Nanobody design against an elongation factor P domain protein

The target was the elongation factor P C-terminal domain-containing protein from Candidatus Liptonbacteria, with this sequence: MDNRQSMGVIANNIKKGDCVIFDGEPYEVLDKEHVAMQQRRAVVKMKIRQLKSGKVMDKSILALNEVETPEDLEKGTAVFVYSKGQEYWFHEAGKPQNRFVLKEEFIGTQGKFLKSQMEVNTLSFDGKIIKINLPVKYEYKIVEAPPAVKGATAAGGGKPAKIETGAMVSVPMFVEAGDVIIVNTEKGEYVSKA

The starting nanobody, numbered sequentially along the chain, was: QVQLVESGGGLVQAGDSLRLSCAASGRTSSIYAVAWFRQAPGKEREFVAAILWSSGSTYYADSVRGRFTISKDNAKNTVNLRMNSLKSEDTAIYYCAALVSTLGGPLNNEKGYDYWGQGTQVTVSS

In silico complex, binder last:
């Protein structure tokens, strides 16, 4: 028996972003909820995406049951080239001829933070990319920002500004068009001026 | 399951044109991309061209860009490779391959393709 291809993990220990195997097919875990029930065994509810089809589905498993996970995940780096329509084009780092395309539904809301020539981390299984991770912090130029409201003490929010990639980010009142800011790409939130 | 059958290969003269077809059947709605690869005698299999199934976006190897055109006939679930200005170095067995995943991987890497045809021989003589 060859244990190097997979291993069992208690369902409650599965995390968002992990890869799991059901019926011999790999899935990415998009979200997870632990549900405790009176006088009943706890259940983990997972939202998962089938890698082959991209289909999203829900799966419920007893929290203490084992779930198969793969051992042969490959980490890599890719460079974002551009987007067109619902297609996001990348190339492998150092190999511009090795192009791949991800659909907008795979990229999600973080697509608005992809900037030409940005390096992203990739996770692959069986030659297919199952996850990309943008740098947690990255620099963006403000292209549009409303003027400060005279006398405002905008605690907790500031004003909406548009960055060079088209995303809207709430920034402090002192930020102006032309400024370069640092954004947390996971949360879509302003961190500081650059 | 997806099945792929190539056709259109043959013997031609340098400078001629040839059209290859790849008929897809089975669960074709699951196809993300179709590509052509080729293998010349004594050489490793190499990428030729790819087309995204739904959008029709194309990508070509540098060696064939401008001479070859990949296209899809939606009504027939067929991917065609029109090869113009053929050269002796284009002599190879041509394979079509289907990528079923909606995620991704390099379009020019054969490792990522899930289903393969049996190939069709193209021979270009001087």
């Amino acid at each position: 028996m060859d244990n190097r291809q997979s291993m069992g993990v208690i369902a409650n220990n599965i995390k968002k972003g992990d890869c799991v195997i059901f019926d011999g097919e790999p899935y990415e875990v998009l979200d997870k909820e632990h549900v405790a029930m009176q006088q009943r065994r706890a259940v983990v509810k997972m939202k998962i995406r089938q890698l082959k089809s991209g289909k999203v589905m829900d799966k419920s498993i007893l929290a203490l049951n084992e779930v198969e996970t793969p051992e042969d995940l490959e980490k890599g780096t890719a460079v974002f080239v551009y987007s067109k329509g619902q297609e996001y084009w990348f190339h492998e780092a150092g190999k511009p001829q090795n192009r791949f395309v991800l659909k907008e539904e795979f990229i999600g809301t973080q697509g608005k933070f992809l900037k030409s020539q940005m390096e992203v981390n990739t996770l692959s299984f069986d030659g297919k990319i199952i996850k990309i991770n943008l740098p947690v912090k990255y620099e963006y130029k403000i292209v549009e920002a409303p003027p400060a409201v005279k006398g405002a003490t905008a605690a907790g929010g500031g004003k909406p500004a548009k960055i060079e990639t088209g995303a809207m980010v709430s920034v402090p009142m002192f930020v102006e068009a032309g400024d370069v800011i640092i954004v947390n790409t996971e949360k879509g939130e302003y961190v500081s001026k650059a | 399951q997806v099945q792929l059958v190539e056709s259109g290969g043959g013997l031609v003269q340098a400078g001629d044109s040839l059209r290859l077809s790849c008929a897809a059947s089975g669960r074709t709605s699951s196809i993300y991309a179709v590509a052509w690869f080729r293998q010349a005698p004594g050489k490793e299999r190499e990428f030729v061209a790819a087309i995204l199934w739904s959008s029709g976006s194309t990508y070509y190897a540098d060696s064939v860009r401008g001479r070859f055109t990949i296209s899809k006939d939606n009504a027939k679930n067929t991917v065609n490779l029109r090869m113009n200005s053929l050269k002796s170095e284009d002599t190879a067995i041509y394979y079509c391959a289907a990528l079923v995943s909606t995620l991704g991987g390099p379009l020019n890497n054969e490792k990522g393709y899930d289903y393969w045809g049996q190939g069709t021989q193209v021979t270009v003589s001087s």

All structures and all effects of sequence changes described here came from computer prediction, and none was measured.

The first candidate changed leucine 103 to aspartate in the binder's CDR3, a swap computed to be strongly unfavorable. The leucine had rested against Leu51, Phe106 and Ile130 of the target, an entirely nonpolar group. With aspartate, the nanobody could no longer be placed reliably. Burying a carboxylate means stripping away its water, and these side chains offered nothing in return, which was the likely trouble. The starting design remained the running best.

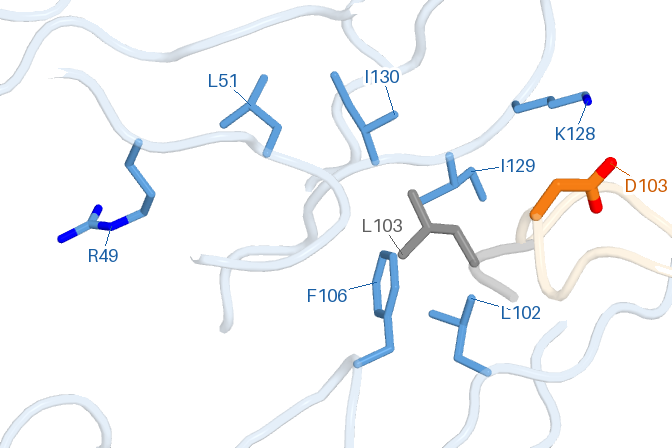
Leucine 103 to aspartate near target Leu51, Phe106 and Ile130, with the old side chain in gray, the new one in orange and target residues in blue. These views use one predicted model apiece and draw its polar contacts as dashes; the text goes by what most predictions agree on, which may be fewer bonds.

The next candidate combined serine 57 to isoleucine in CDR2 with glycine 104 to glutamate in CDR3. The pair was computed to be highly unfavorable and was dropped. The serine had hydrogen bonded to target Glu87, while the glycine had made a main-chain hydrogen bond with the backbone of target Ile129. No dependable pose emerged for the variant. Isoleucine has no hydroxyl to offer Glu87, and glutamate could have crowded a place where the two backbones met, but either swap might have caused the loss.

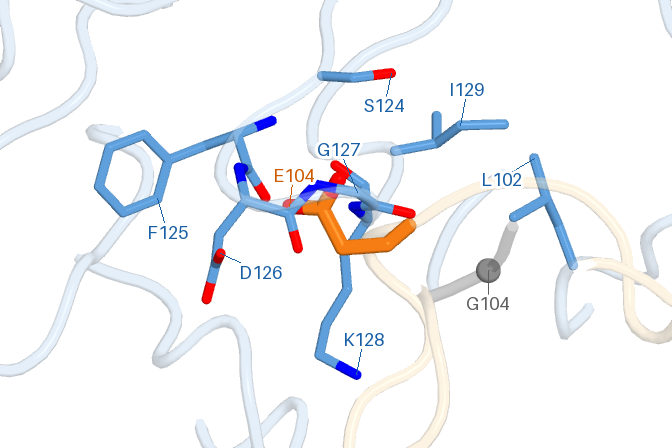
Glycine 104 to glutamate, laid onto the earlier design's pose, near target Gly127, Lys128 and Ile129.

Changing tyrosine 59 to threonine in CDR2 was computed to be unfavorable. The tyrosine had done two jobs, hydrogen bonding to the backbone of target Gln97 and lying against Gln97 and Arg99. Threonine keeps a hydroxyl but holds it much closer to the main chain, probably too close to reach the same partner. The pose became uncertain, and the tyrosine stayed.

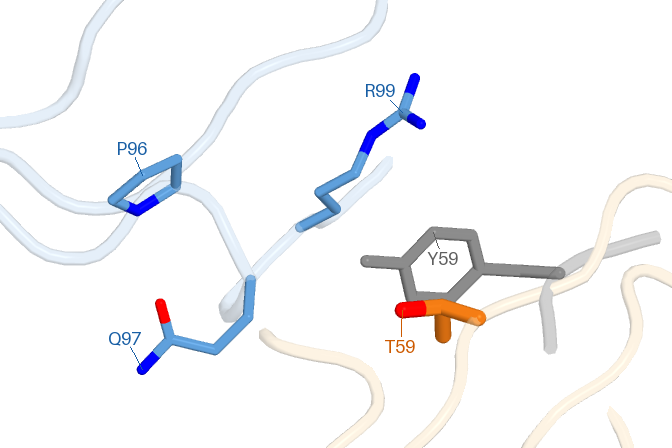
Tyrosine 59 to threonine beside target Pro96, Gln97 and Arg99.

Tyrosine 59 to glutamine came next, and this swap was computed to be unfavorable too. Glutamine still leaned on target Arg99, but lost both the packing against Gln97 and the hydrogen bond to its backbone. A flexible polar chain apparently could not replace a rigid ring, which supplies a broad surface and holds its hydroxyl in a defined place.

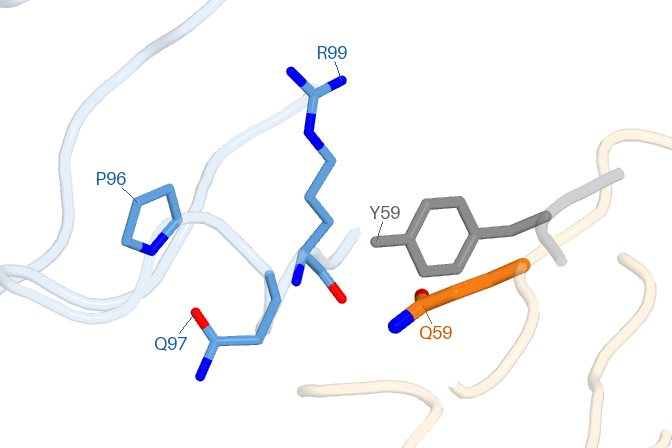
Tyrosine 59 to glutamine with target Pro96, Gln97 and Arg99.

In CDR3, leucine 107 to isoleucine was computed to be very unfavorable. The leucine had packed against target Trp89 while its main chain hydrogen bonded to that of target Arg99, both strand residues. The isoleucine variant gave no trustworthy complex. The two side chains are equal in size and similarly greasy, so shape was the probable issue: isoleucine branches right beside the backbone, which could have disturbed both the fit against the tryptophan and the main-chain pairing.

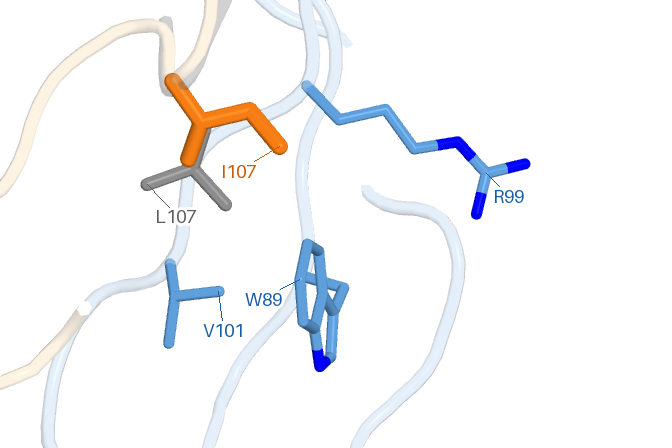
Leucine 107 to isoleucine near target Trp89, Arg99 and Val101.

For serine 55 to glutamine, in CDR2, the computed effect was strongly unfavorable. Like binder Ser57, this serine had hydrogen bonded to target Glu87, and without it the placement of the nanobody was unresolved. Glutamine can also donate a hydrogen bond, but from the end of a longer arm. The loop may have sat so near the carboxylate that only a short donor fitted.

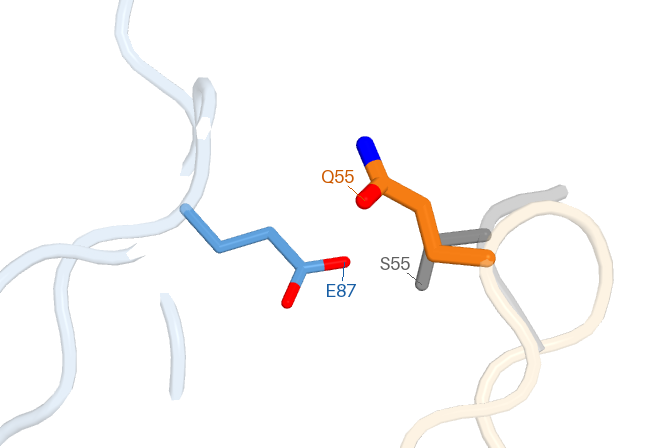
Serine 55 to glutamine next to target Glu87.

The following candidate carried two CDR3 swaps, leucine 99 to aspartate and threonine 102 to proline, which together were computed to be favorable. The leucine had only grazed target Lys128, whereas the aspartate formed a salt bridge with it. The threonine had hydrogen bonded to the backbones of target Lys52 and Ser53, and the proline gave up those bonds and packed against Lys52 instead. Elsewhere, binder Asp114 lost its own salt bridge to Lys128, and binder Lys111 lost touch with target Gly127.

A well-placed charge could have helped, as could the stiffening that proline brings to a long loop, but their shares could not be separated. Both swaps were carried forward in the new running best.

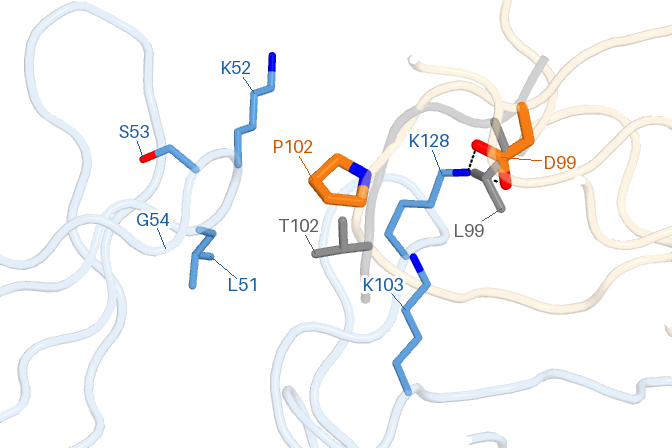
Threonine 102 to proline and leucine 99 to aspartate, with target Lys52, Ser53 and Lys128.

On that background, glycine 112 to isoleucine in CDR3 was computed to be favorable. The glycine had reached target Lys128 through a backbone hydrogen bond alone. Isoleucine preserved that bond and added packing against the lysine, whose long hydrocarbon stem makes a reasonable partner for a nonpolar side chain. The salt bridge from binder Asp114 to Lys128 returned, and binder Lys111 settled against target Asp126, suggesting that this whole stretch of loop was better seated. The running best now included Ile112.

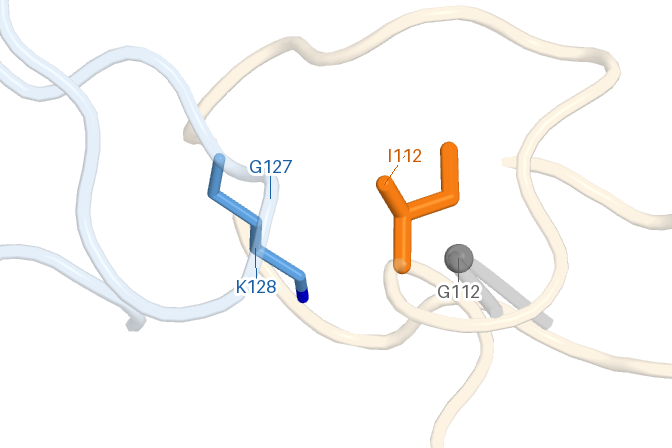
Glycine 112 to isoleucine beside target Gly127 and Lys128.

The same position was then changed from isoleucine 112 to glutamate, with a result computed to be unfavorable. Glutamate kept the backbone hydrogen bond and formed a salt bridge with target Lys128, but the isoleucine's packing was gone. So were the Asp114 salt bridge and two other binder contacts, Pro106 with target Phe100 and Lys111 with target Asp126. With binder Asp99 and Asp114 already nearby, another acid may simply have competed for one positive charge. Isoleucine was retained.

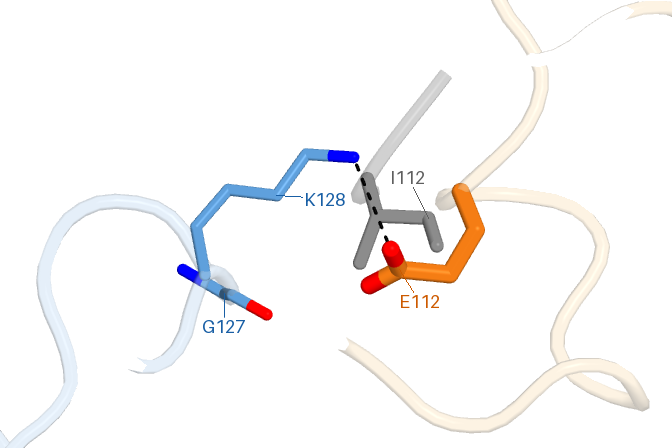
Isoleucine 112 to glutamate beside target Gly127 and Lys128.

Asparagine 108 to serine, also in CDR3, was computed to be heavily unfavorable. The asparagine had engaged a target loop in several ways, hydrogen bonding to the backbone of Gln97 and both bonding to and packing against Asn98. Serine only brushed those residues, and binder Lys111 lost its contact with target Asp126. An amide reaches farther than a serine hydroxyl and presents separate donor and acceptor groups, which seemed to be what this loop required.

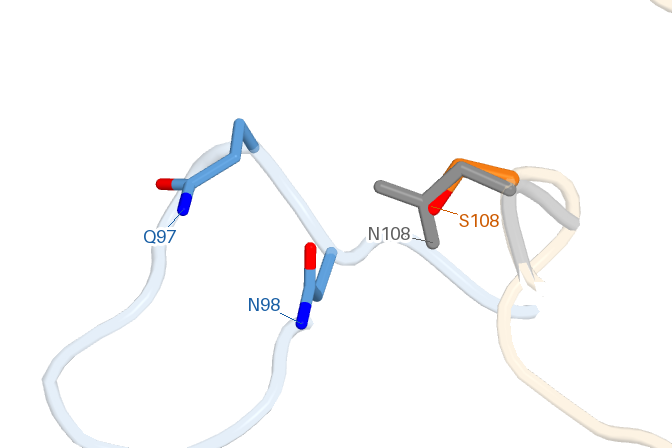
Asparagine 108 to serine facing target Gln97 and Asn98.

Another candidate paired serine 57 to isoleucine with glycine 105 to serine. This combination was computed to be strongly unfavorable and left the running best unchanged. Binder Ser57 had been bonded to target Glu87, and Gly105 in CDR3 had lain just within reach of target Arg99, Phe100, Gly127 and Ile129. The variant had no convincing pose. A side chain at 105 might have lacked room or restricted the loop's turn. Isoleucine 57 had now appeared in two poor candidates, which cast suspicion on it, although neither tested it alone.

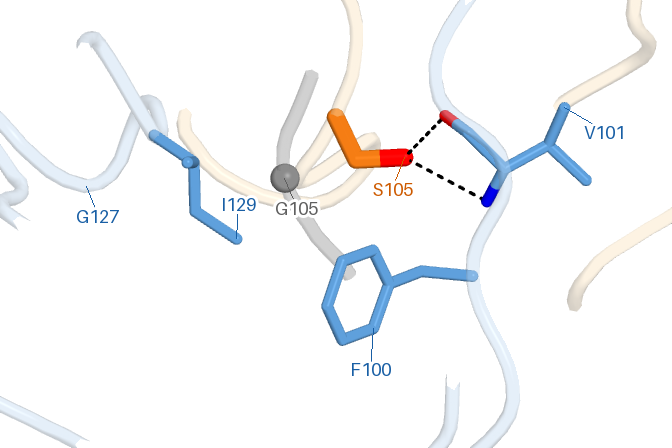
Glycine 105 to serine among target Phe100, Val101, Gly127 and Ile129.

Leucine 52 to phenylalanine in CDR2, made together with serine 101 to proline in CDR3, was computed to be markedly unfavorable. The leucine had packed on target Val101 and the serine on target Lys128, and with both replaced the binding mode was uncertain. The aromatic ring may have been too large against the target strand. Alternatively, a proline directly before binder Pro102 may have forced CDR3 into an unsuitable shape. Neither swap was kept.

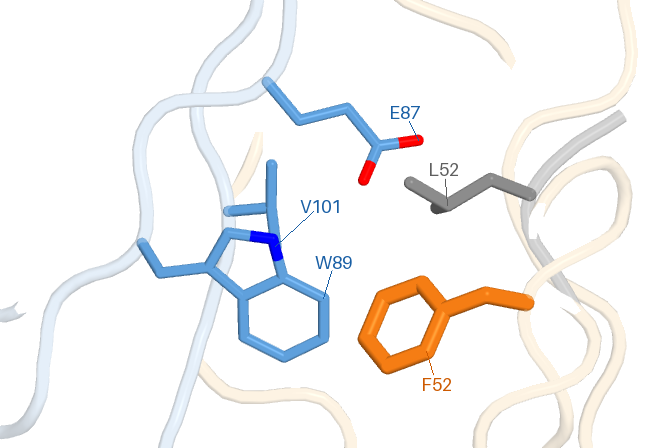
Leucine 52 to phenylalanine near target Glu87, Trp89 and Val101.

With tyrosine 59 to serine, the computed outcome was unfavorable. Serine lost the hydrogen bond to the backbone of target Gln97 and scarcely reached Arg99. The surrounding contacts shifted: binder Ser57 let go of target Glu87 and binder Pro106 of target Asn98, while binder Leu52 gained packing on target Trp89 and binder Ser101 a hydrogen bond to target Lys128. Threonine, glutamine and serine had all fallen short here, consistent with a need for tyrosine's reach and flat surface.

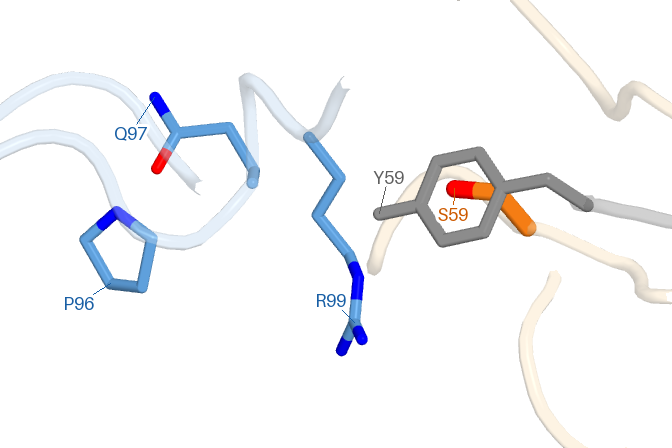
Tyrosine 59 to serine with target Pro96, Gln97 and Arg99.

Glycine 104 to serine was computed to be roughly neutral. The main-chain bond with target Ile129 survived, the serine added a hydrogen bond to the backbone of target Val101, and binder Ser101 gained one to target Lys128. The contacts did not explain why these additions brought no gain, though new hydrogen bonds often merely replace bonds to water. The position evidently tolerated a small side chain, but the running best kept its glycine.

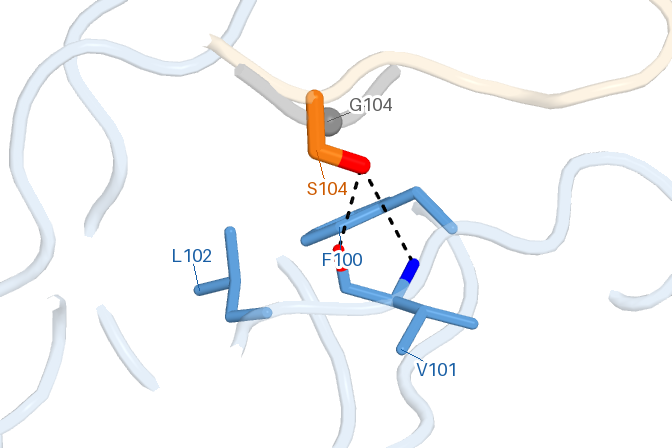
Glycine 104 to serine near target Phe100, Val101 and Leu102.

A further CDR3 candidate joined serine 101 to methionine with leucine 103 to tryptophan, and was computed to be strongly unfavorable. Methionine kept the serine's contact with target Lys128 and extended to target Lys52. Tryptophan still touched target Lys52 and Phe106, but exchanged the leucine's contacts with Leu51 and Lys128 for Ile129 and Ile130. Binder Lys111 also came away from target Asp126. Plenty of packing remained, so the contacts alone did not account for so large a drop. The added bulk may have displaced the loop, with either residue responsible.

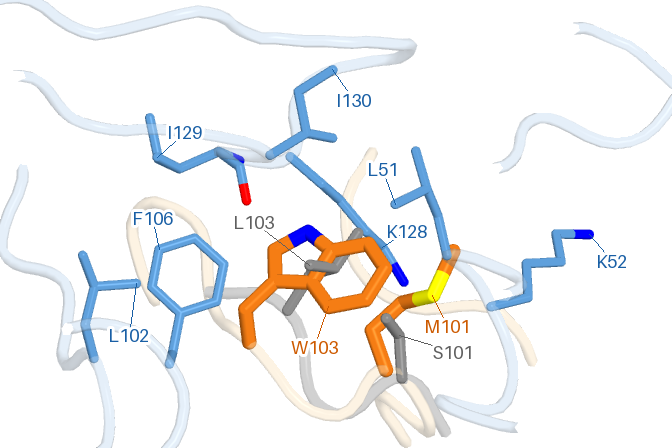
Leucine 103 to tryptophan and serine 101 to methionine, with target Leu51, Lys52, Phe106, Lys128 and Ile130.

Proline 106 to isoleucine in CDR3 was computed to be favorable. Isoleucine maintained the proline's packing against target Glu92, Asn98 and Phe100, and added a main-chain hydrogen bond with target Gly127. Proline has no backbone NH and restricts the chain's geometry, so replacing it plausibly allowed that bond while keeping a nonpolar side chain in place. Binder Leu52 also gained contact with target Trp89, and binder Ser101 hydrogen bonded to target Lys128. This candidate became the running best.

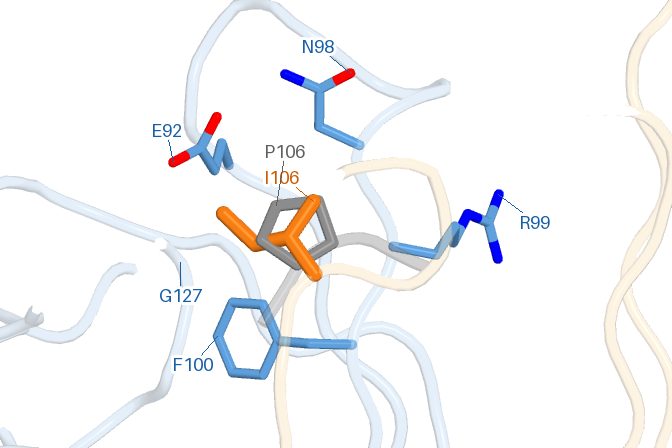
Proline 106 to isoleucine with target Glu92, Asn98, Phe100 and Gly127.

That design was the best overall, carrying aspartate 99, proline 102, isoleucine 106 and isoleucine 112, all in CDR3. It was computed to be far more favorable than the start, with a confidently predicted interface. Its sequence was: QVQLVESGGGLVQAGDSLRLSCAASGRTSSIYAVAWFRQAPGKEREFVAAILWSSGSTYYADSVRGRFTISKDNAKNTVNLRMNSLKSEDTAIYYCAADVSPLGGILNNEKIYDYWGQGTQVTVSS

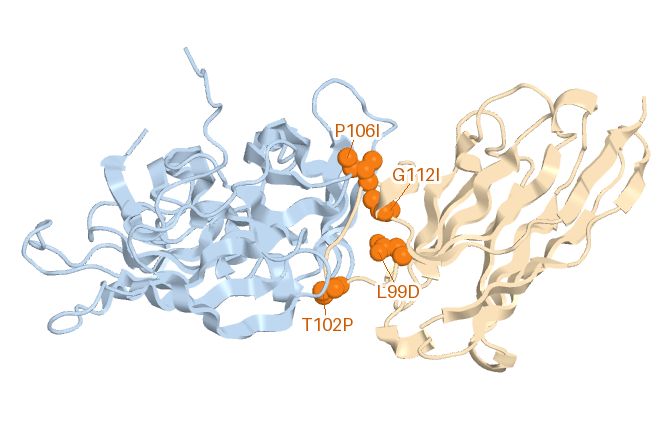
The final complex, with the target in pale blue, the binder in pale orange and the side chains that differ from the start as orange spheres.

Taken together, the predictions favored a CDR3 that paired its backbone with target Arg99, Gly127 and Ile129 and carried nonpolar side chains of moderate size. On the binder, that meant leucine at 103 against target Leu51 and Phe106, isoleucine at 106 against target Phe100, leucine at 107 against target Trp89, and isoleucine at 112 along target Lys128. Aspartate at 99, bridging to that lysine, and proline at 102, against the target's Lys52 loop, were favored as a pair. Position 104 accepted glycine or serine.

For the polar contacts, the predictions favored exact reach: tyrosine at 59 and asparagine at 108 for the target's Gln97 loop, and serine at 55, and probably 57, for target Glu87. They argued against an acid at 103 or 112, branching near the backbone at 107, a longer donor at 55, and smaller side chains at 59 or 108. Extra bulk at 52, 101 or 103 appeared only in unfavorable pairs, so it called for caution without being individually ruled out.